A tyrosine near the end of a helix is the landmark of this site on HU-beta, a DNA-binding protein from Pseudoalteromonas. The binder is an antibody Fv that reaches across the helix and onto the neighboring strands.

The target sequence: MNKTQLIAHISKDSEITKAQAKRFYDAFVATITKQLYESEIVQLTGFGTFSINYRPERQGRNPKTGQPITIEASLIPTFKPGKALKDICSK

The starting antibody: VH: QVQLVQSGAEVKKPGASVKVSCKASGYTFTDYVIHWVRQAPGQRLEWMGWIMPLYAVTRYSQKFQDRVTITRDTSTTTAYMELSSLRSEDTAVYYCALGPPRRGQRGLGIWGQGTMVTVSS VL: DIVMTQSPDSLAVSLGERATINCKSSQSLYNSHLKLNFLAWYQQKPGQPPNLLIYWASKRYSGVPDRFSGSGSGTDFTLTISSLQAEDVAVYYCHQYYSKPRTFGGGTKVEIK

Backbone model:
């Protein structure tokens, strides 16, 4: 399922237009992105938590040349599923 | 080569508005957050706000919240900062600068050349 | 607002000697989850925009000479120039990006003695 399909499902299931569903989707993604840029978490109780983790500097390879490169340290956005979501995927 | 080129110097009267442009090149415009920072003569730097061009979302310093509007035009890869109700203390050099949205916050690595705005009667 | 206080206001150092600039924040800049301090150092020469030197308190920005180093955590931070060069004559600013509004120190002018 891609973005366009997700918006169509939300539109149908919520009984709103695709334009309305798209505006919500865009605002939702933008708000999470804005919070993570400021290094703030987004905790969606009952669903999961969006947060930032530190990724140390490491060695890698240029995929085009095969040469060794240093991959800089960075802050990586992550999603930690809540219990309800984990239980769907667990035995 | 990543570059930010700002509009030219401006002289304004108190009560007027100014709109400074910041033309970006050498990178995907929507991948980076653009910050606006000003510096009055002989004074420290002062952060005004930022915009995420991808979403056109902004965050402003509370000091400027009522007078500043930051916008962008993705088709021209240009950001704008408009400051209204100008006062003499708004006389400063205004900079745009890049903050990377990926890899987390790392300070502002690329700066425009600055735009001098002089507010005088 | 987090107040950033730099010391000294100005500093004269002989070529090749060590320059040390201090910065104190009114609140901790340490994020305990990430274990990073959201503190940067900038260099500004007359008539030029600022240049980023250090981010996350101690990480050198790309292309910055290794004579520049940052240290400290929480509320107390230091920029060190291990062997001052003529091109290092500038005003240096610390900057916090821990909370809004992001704020800068008052600057430290570094000169050749």
């Amino acid at each position: 399922m891609n973005k366009t399909q997700l918006i169509a499902h939300i539109s149908k299931d919520s009984e709103i237009t695709k334009a309305q569903a798209k505006r919500f989707y865009d605002a939702f993604v933008a708000t999470i992105t804005k919070q993570l840029y400021e290094s703030e978490i987004v905790q969606l109780t009952g669903f999961g938590t969006f947060s930032i983790n530190y990724r140390p500097e490491r060695q890698g390879r240029n995929p085009k040349t095969g040469q060794p490169i240093t991959i800089e340290a960075s802050l990586i956005p992550t999603f930690k599923p809540g219990k309800a979501l984990k239980d769907i995927c667990s035995k | 080569q990543v570059q930010l080129v700002q509009s030219g110097a401006e002289v304004k009267k108190p009560g007027a508005s100014v709109k400074v442009s910041c033309k970006a090149s050498g990178y995907t415009f929507t991948d980076y957050v653009i910050h606006w920072v000003r510096q009055a003569p002989g004074q420290r730097l002062e952060w005004m706000g930022w915009i995420m061009p991808l979403y056109a979302v902004t965050r402003y310093s509370q000091k400027f919240q009522d007078r500043v509007t930051i916008t962008r035009d993705t088709s021209t890869t240009t950001a704008y900062m408009e400051l209204s109700s100008l006062r003499s203390e708004d006389t400063a050099v205004y900079y745009c600068a890049l903050g990377p949205p990926r890899r987390g916050q790392r300070g502002l690595g690329i700066w425009g050349q600055g735009t001098m705005v002089t507010v005088s009667s | 607002d987090i107040v950033m206080t730099q010391s000294p206001d100005s500093l004269a150092v002989s070529l090749g000697e060590r320059a040390t600039i201090n910065c104190k924040s009114s609140q901790s800049l340490y994020n305990s989850h990430l274990k990073l301090n959201f503190l940067a150092w900038y260099q500004q020469k007359p008539g030029q925009p600022p240049n980023l030197l250090i981010y996350w308190a101690s990480k050198r920005y790309s292309g910055v000479p290794d004579r520049f180093s940052g240290s400290g955590s929480g509320t107390d931070f230091t920029l060190t120039i291990s062997s001052l060069q003529a091109e290092d004559v500038a005003v240096y600013y610390c900057h916090q990006y821990y909370s809004k509004p992001r704020t800068f120190g008052g600057g430290t002018k570094v000169e050749i003695k």

That tyrosine is Tyr37, and the starting design surrounds it with H:Val33, H:His35, H:Trp50 and H:Met52. The prefixes H: and L: mark the heavy and light chains, target residues have none, and numbering runs sequentially along each chain. All structures here are predicted, and each effect comes from comparing modelled interfaces, with nothing measured in the lab.

What happens with H:Gly99→Asp + H:Pro101→Leu? Both original residues, in CDR-H3, only graze Tyr37. The predicted effect is positive, and this mutant becomes the best design so far. H:Asp99 hydrogen-bonds to Tyr37, and both new side chains pack against it, although H:Arg106 gives up a salt bridge to Glu72. A carboxylate suits the tyrosine's hydroxyl and a leucine its ring, so either could be responsible.

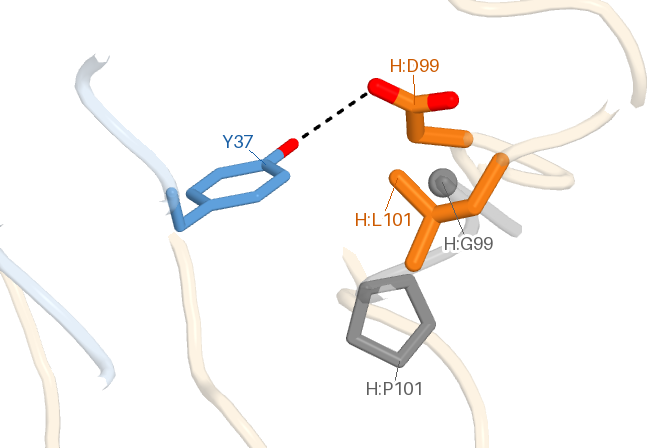
H:Gly99→Asp + H:Pro101→Leu beside Tyr37, with old side chains in gray, new ones in orange and target residues in blue. Here and below, any dashes link polar atoms that lie close in one sampled model; some don't hold up in repeat predictions, and the text doesn't count them.

How about H:Pro100→Leu + H:Arg106→Lys? The proline has no lasting target contact, while the arginine now lies against Tyr37 and Leu75 and hydrogen-bonds to the Tyr37 backbone. The mutant ranks about level and is not kept. The leucine finds no partner, and the lysine retains the hydrogen bond without the packing, which suggests that this packing is dispensable.

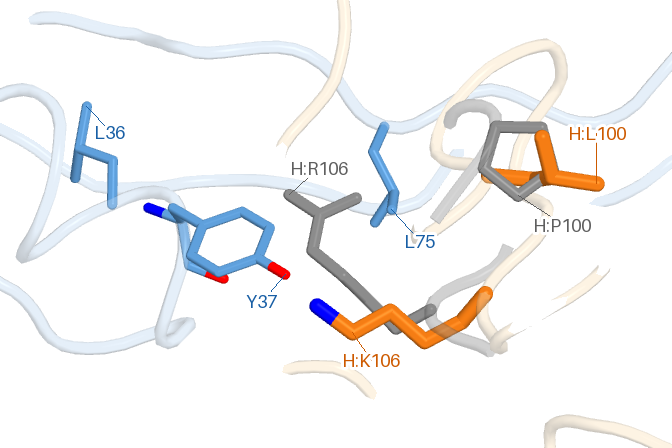
H:Arg106→Lys + H:Pro100→Leu, shown with Leu36, Tyr37 and Leu75.

What does H:Leu101→Pro + H:Arg102→Lys + L:His33→Leu do? H:Leu101 rests on Tyr37, H:Arg102 has no regular partner, and L:His33 hydrogen-bonds to Asn53 and the Ile52 backbone. The calculation is roughly neutral, so nothing is carried forward. Neither new heavy-chain residue holds a contact, L:Leu33 merely brushes Ile41 and Ile52, and H:Arg103 loses a salt bridge to Glu72. The contacts do not explain why these losses cost so little.

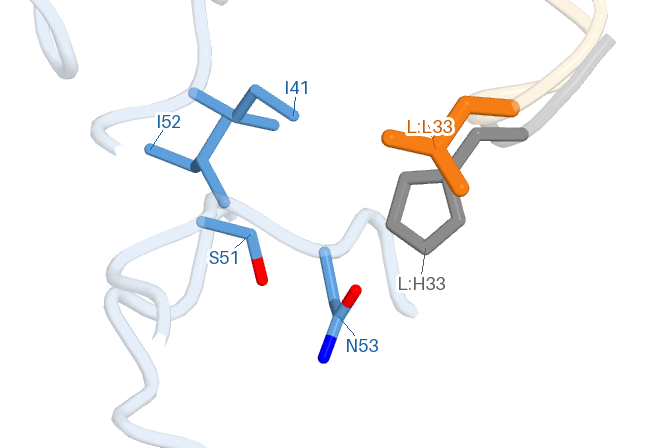
L:His33→Leu near Ile41, Ile52 and Asn53.

Where does H:Arg59→Tyr + H:Asp99→Tyr lead? The arginine hydrogen-bonds to Gln35 but sits near the like charge of Lys34, and the aspartate bonds to Tyr37. This pair is disfavored by the calculation. H:Tyr59 packs on Lys34, while H:Tyr99 leaves Tyr37 and just reaches Glu72. H:Arg103 also loses its salt bridge. Removing the charge repulsion apparently cannot pay for the lost polar contacts.

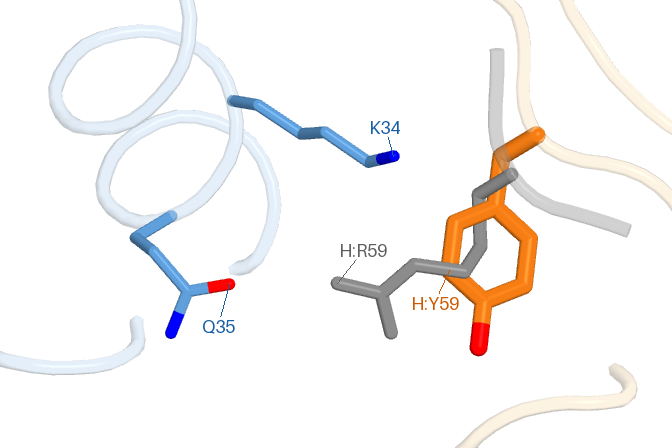
H:Arg59→Tyr next to Lys34 and Gln35.

And H:Tyr55→Gln + H:Asp99→Tyr + H:Leu101→Phe? H:Tyr55 covers Val29, Ala30 and Thr33 on the helix, and the other two contact Tyr37. The predicted effect is strongly negative. The glutamine only skims Thr33, and both new rings abandon Tyr37 for a faint touch on Glu72. Probably the helix patch loses its nonpolar cover while the rings fail to fit beside Tyr37, though the two effects cannot be separated.

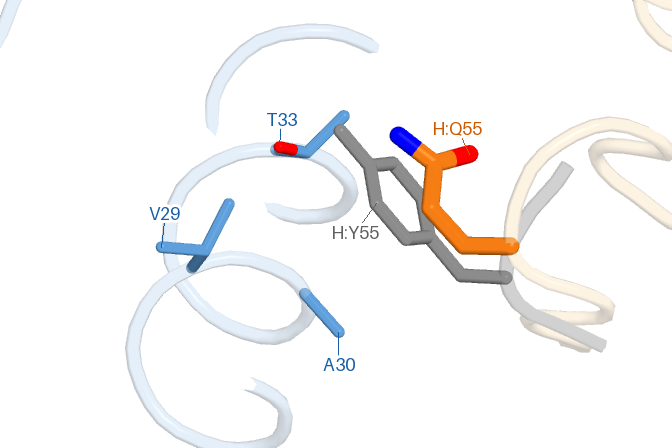
H:Tyr55→Gln against Val29, Ala30 and Thr33.

What comes of H:Val57→Ile + H:Arg59→Tyr? The valine packs on Lys34, beside the arginine that bonds to Gln35. The mutant ranks lower. Isoleucine extends to Ala30 and Thr33, but H:Tyr55 loses those same residues, and H:Tyr59 has no stable contact. The larger side chain may simply displace its neighbor, leaving nothing to offset the missing arginine.

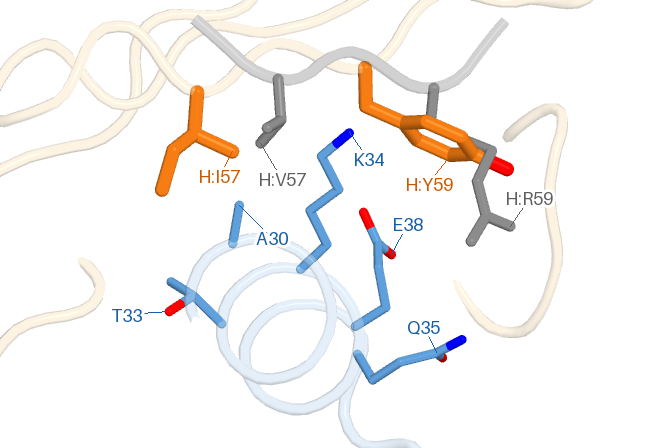
H:Val57→Ile + H:Arg59→Tyr along the helix, with Ala30, Thr33, Lys34 and Gln35.

How does H:His35→Gln + H:Arg106→Tyr + L:Leu34→Gly fare? The histidine and arginine both hydrogen-bond to Tyr37, and the leucine packs on Ile52 and Asn53. These substitutions are expected to hurt badly. The complex cannot be modelled with confidence, so there are no new contacts to read. Disturbing the tyrosine's partners while stripping a side chain from the strand contact may be too much at once.

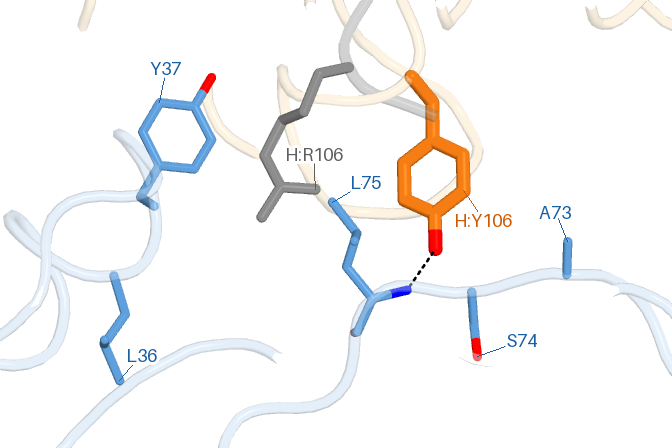
H:Arg106→Tyr, shown with Tyr37, Ala73 and Leu75.

What about H:Val33→Met + H:Tyr55→Leu? The valine sits against Tyr37, and the tyrosine spans the helix patch. The calculation disfavors the change. Methionine still packs on Tyr37, but H:Met52 no longer does, and the leucine hardly reaches Val29 and Thr33. The longer methionine may crowd its neighbor, and a leucine seems too small to replace the ring.

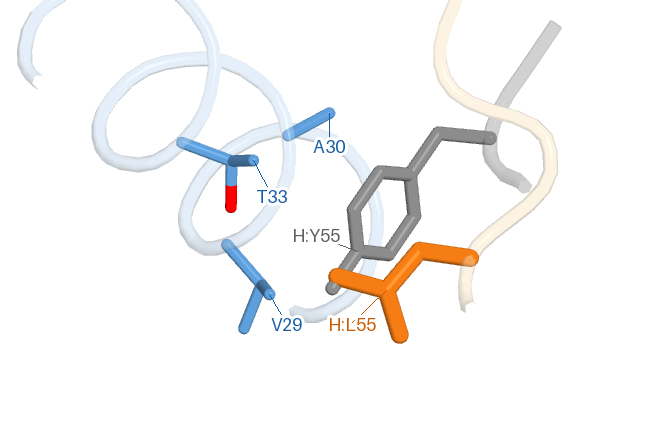
H:Tyr55→Leu facing Val29, Ala30 and Thr33.

What follows from H:Val57→Ile + H:Gly104→Leu + L:Phe38→Asp? The valine touches Lys34, the glycine makes a backbone-to-backbone hydrogen bond with Ala73, and the phenylalanine rests on Ser39. The predicted effect is negative. H:Ile57 adds Ala30 and H:Leu104 packs on Tyr37 and Leu75, but the backbone bond goes and L:Asp38 makes no lasting contact. An aspartate may also be unwelcome near the acidic Glu38 and Glu40.

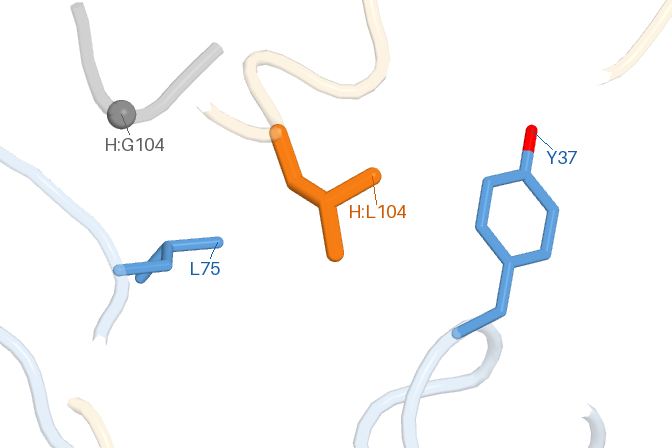
H:Gly104→Leu near Tyr37 and Leu75, with the old binder laid onto the new pose.

How does H:Leu101→Pro + H:Arg102→Lys + L:Pro101→Gln compare? Of the outgoing residues, only the leucine has a steady contact, with Tyr37. The mutant ranks higher and is now the best design so far. H:Lys102 packs on Glu72 and forms a salt bridge with it, while H:Pro101 and L:Gln101 stay off the target. L:Leu34 gains Tyr54, although hydrogen bonds to Gln35 and Glu38 disappear. The salt bridge is a plausible cause, but the same heavy-chain pair gave neither bridge nor gain alongside L:His33→Leu, so the light chain seems to matter too.

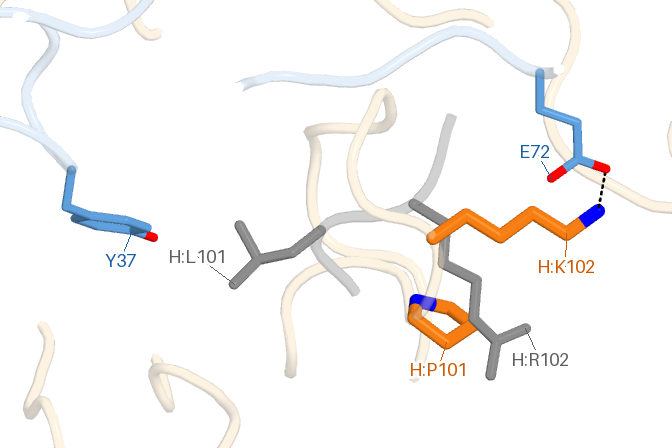
H:Arg102→Lys + H:Leu101→Pro, shown with Tyr37 and Glu72.

What is the effect of H:Met52→Gln + H:Gly104→Glu? The methionine packs on Thr33 and Tyr37, and the glycine bonds to the Ala73 backbone. The pair is expected to hurt. Glutamine keeps only a slight touch on Thr33, and glutamate lies against Ala73 and Ser74 without the backbone bond. The tyrosine probably misses its nonpolar neighbor, and the loop may need glycine's flexibility.

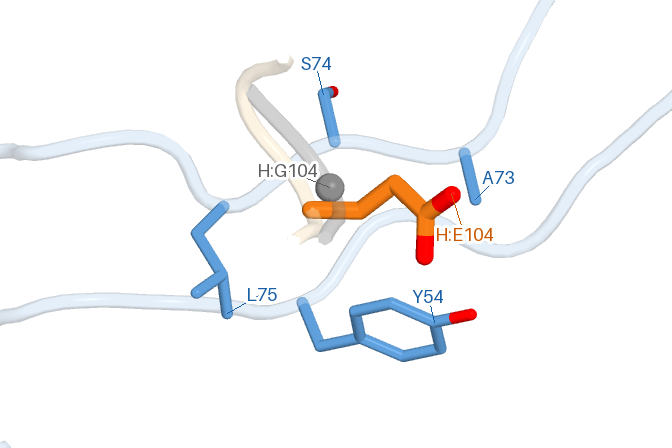
H:Gly104→Glu beside Ala73, Ser74 and Leu75.

What happens in CDR-L1 with L:His33→Tyr + L:Leu34→Asn + L:Leu36→Lys? The histidine bonds to Ile52 and Asn53, and the leucines together cover the strand from Ile52 to Tyr54. This mutant ranks far lower. The tyrosine loses touch and the asparagine makes only glancing contacts, though the lysine still packs on Tyr54. The H:Gly104 bond breaks, while L:Lys100 gains a salt bridge to Glu40. Since a mutant lacking L:His33 ranked level earlier, losing the leucines' nonpolar cover is a reasonable suspect.

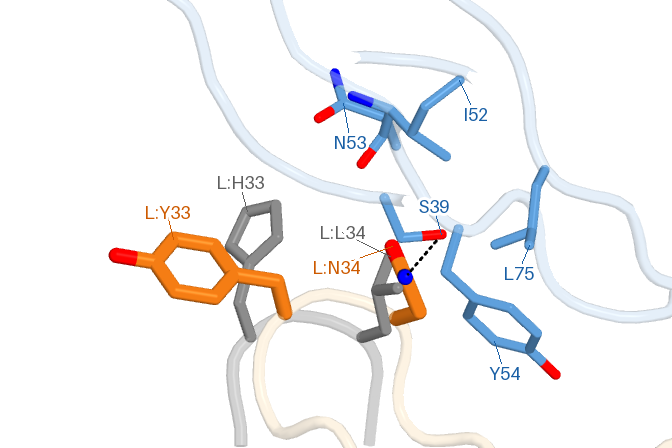
L:Leu34→Asn + L:His33→Tyr near Ile52, Asn53 and Tyr54.

How do the conservative substitutions H:Val33→Leu + L:Leu36→Ile play out? The original residues pack on Tyr37 and Tyr54, respectively. They are strongly disfavored by the calculation. Both replacements keep those contacts, and the isoleucine adds Leu75, but H:Gly104 loses Ala73 and L:Leu34 loses Tyr54. Altered branching may shift the neighboring loops, though the contacts hardly account for so large a drop.

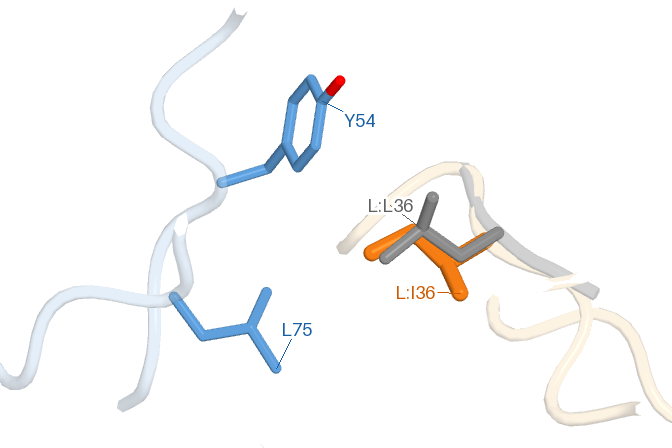
L:Leu36→Ile next to Tyr54 and Leu75.

What does H:Tyr55→Trp + L:Leu34→Val bring? The tyrosine covers the helix patch, and the leucine reaches Ile52, Asn53 and Tyr54. The predicted effect is negative. Tryptophan keeps Val29 and Ala30 but misses Thr33, and valine retains only Ile52. The hydrogen bonds from L:His33 to Asn53 and from H:Gly104 to Ala73 also vanish. Nonpolar character alone appears insufficient without the matching shape.

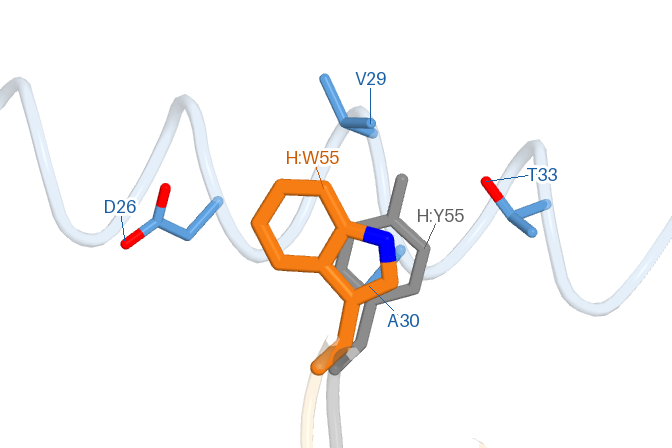
H:Tyr55→Trp over Val29, Ala30 and Thr33.

And what of H:Thr58→Ser + H:Gly104→Pro + L:Lys100→Thr? The threonine's backbone hydrogen-bonds to Lys34, the glycine's to Ala73, and the lysine lies against Glu38 and Glu40. The mutant ranks lower. Serine scarcely contacts Lys34, proline trades the Ala73 bond for packing on Tyr37, and L:Thr100 reaches only Glu38. Proline has no backbone NH to donate, and threonine removes a positive charge from an acidic patch, so both may contribute.

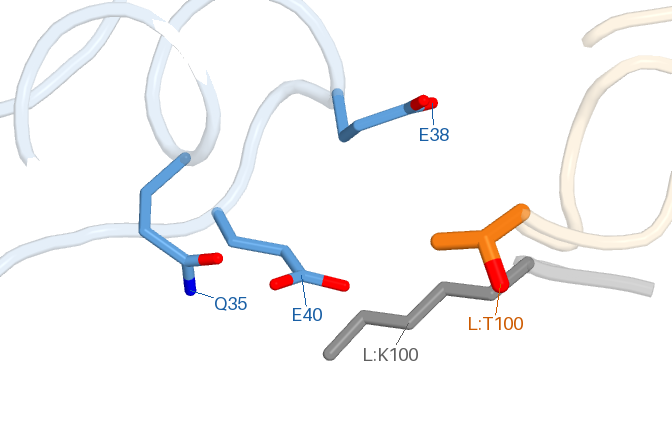
L:Lys100→Thr near Gln35, Glu38 and Glu40.

The best design overall carries H:Gly99→Asp + H:Arg102→Lys + L:Pro101→Gln, with H:Pro101 restored. It ranks far higher than the start, and its predicted interface is moderately confident.

Its sequence: VH: QVQLVQSGAEVKKPGASVKVSCKASGYTFTDYVIHWVRQAPGQRLEWMGWIMPLYAVTRYSQKFQDRVTITRDTSTTTAYMELSSLRSEDTAVYYCALDPPKRGQRGLGIWGQGTMVTVSS VL: DIVMTQSPDSLAVSLGERATINCKSSQSLYNSHLKLNFLAWYQQKPGQPPNLLIYWASKRYSGVPDRFSGSGSGTDFTLTISSLQAEDVAVYYCHQYYSKQRTFGGGTKVEIK

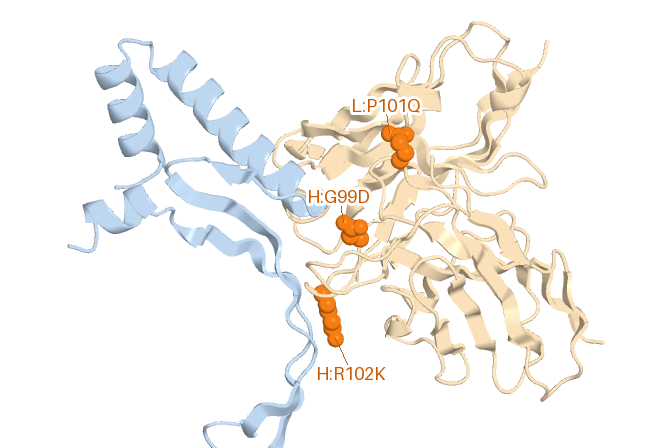
The whole final complex, with the target in pale blue, the binder in pale orange and side chains that differ from the start as orange spheres.

So what does this target want? The predictions favor enclosing Tyr37 with hydrogen-bonding partners, H:His35 and H:Asp99, and snug nonpolar ones, H:Val33, H:Trp50 and H:Met52. The helix patch at Val29, Ala30 and Thr33 is best served by H:Tyr55, and the strand from Ile52 to Tyr54 by L:Leu34 and L:Leu36. Positive side chains suit the acidic residues: H:Lys102 at Glu72, H:Arg59 at Glu38 and L:Lys100 beside Glu38 and Glu40. H:Arg103 and H:Gly104 pair with the backbone at Leu75 and Ala73.

The calculations disfavor mutants that put a bulky ring at H:99, replace H:Arg59 with tyrosine or H:Gly104 with larger residues, or change the shape or polarity of the close-packed side chains. Because every mutant combines substitutions, these preferences are inferences about individual positions.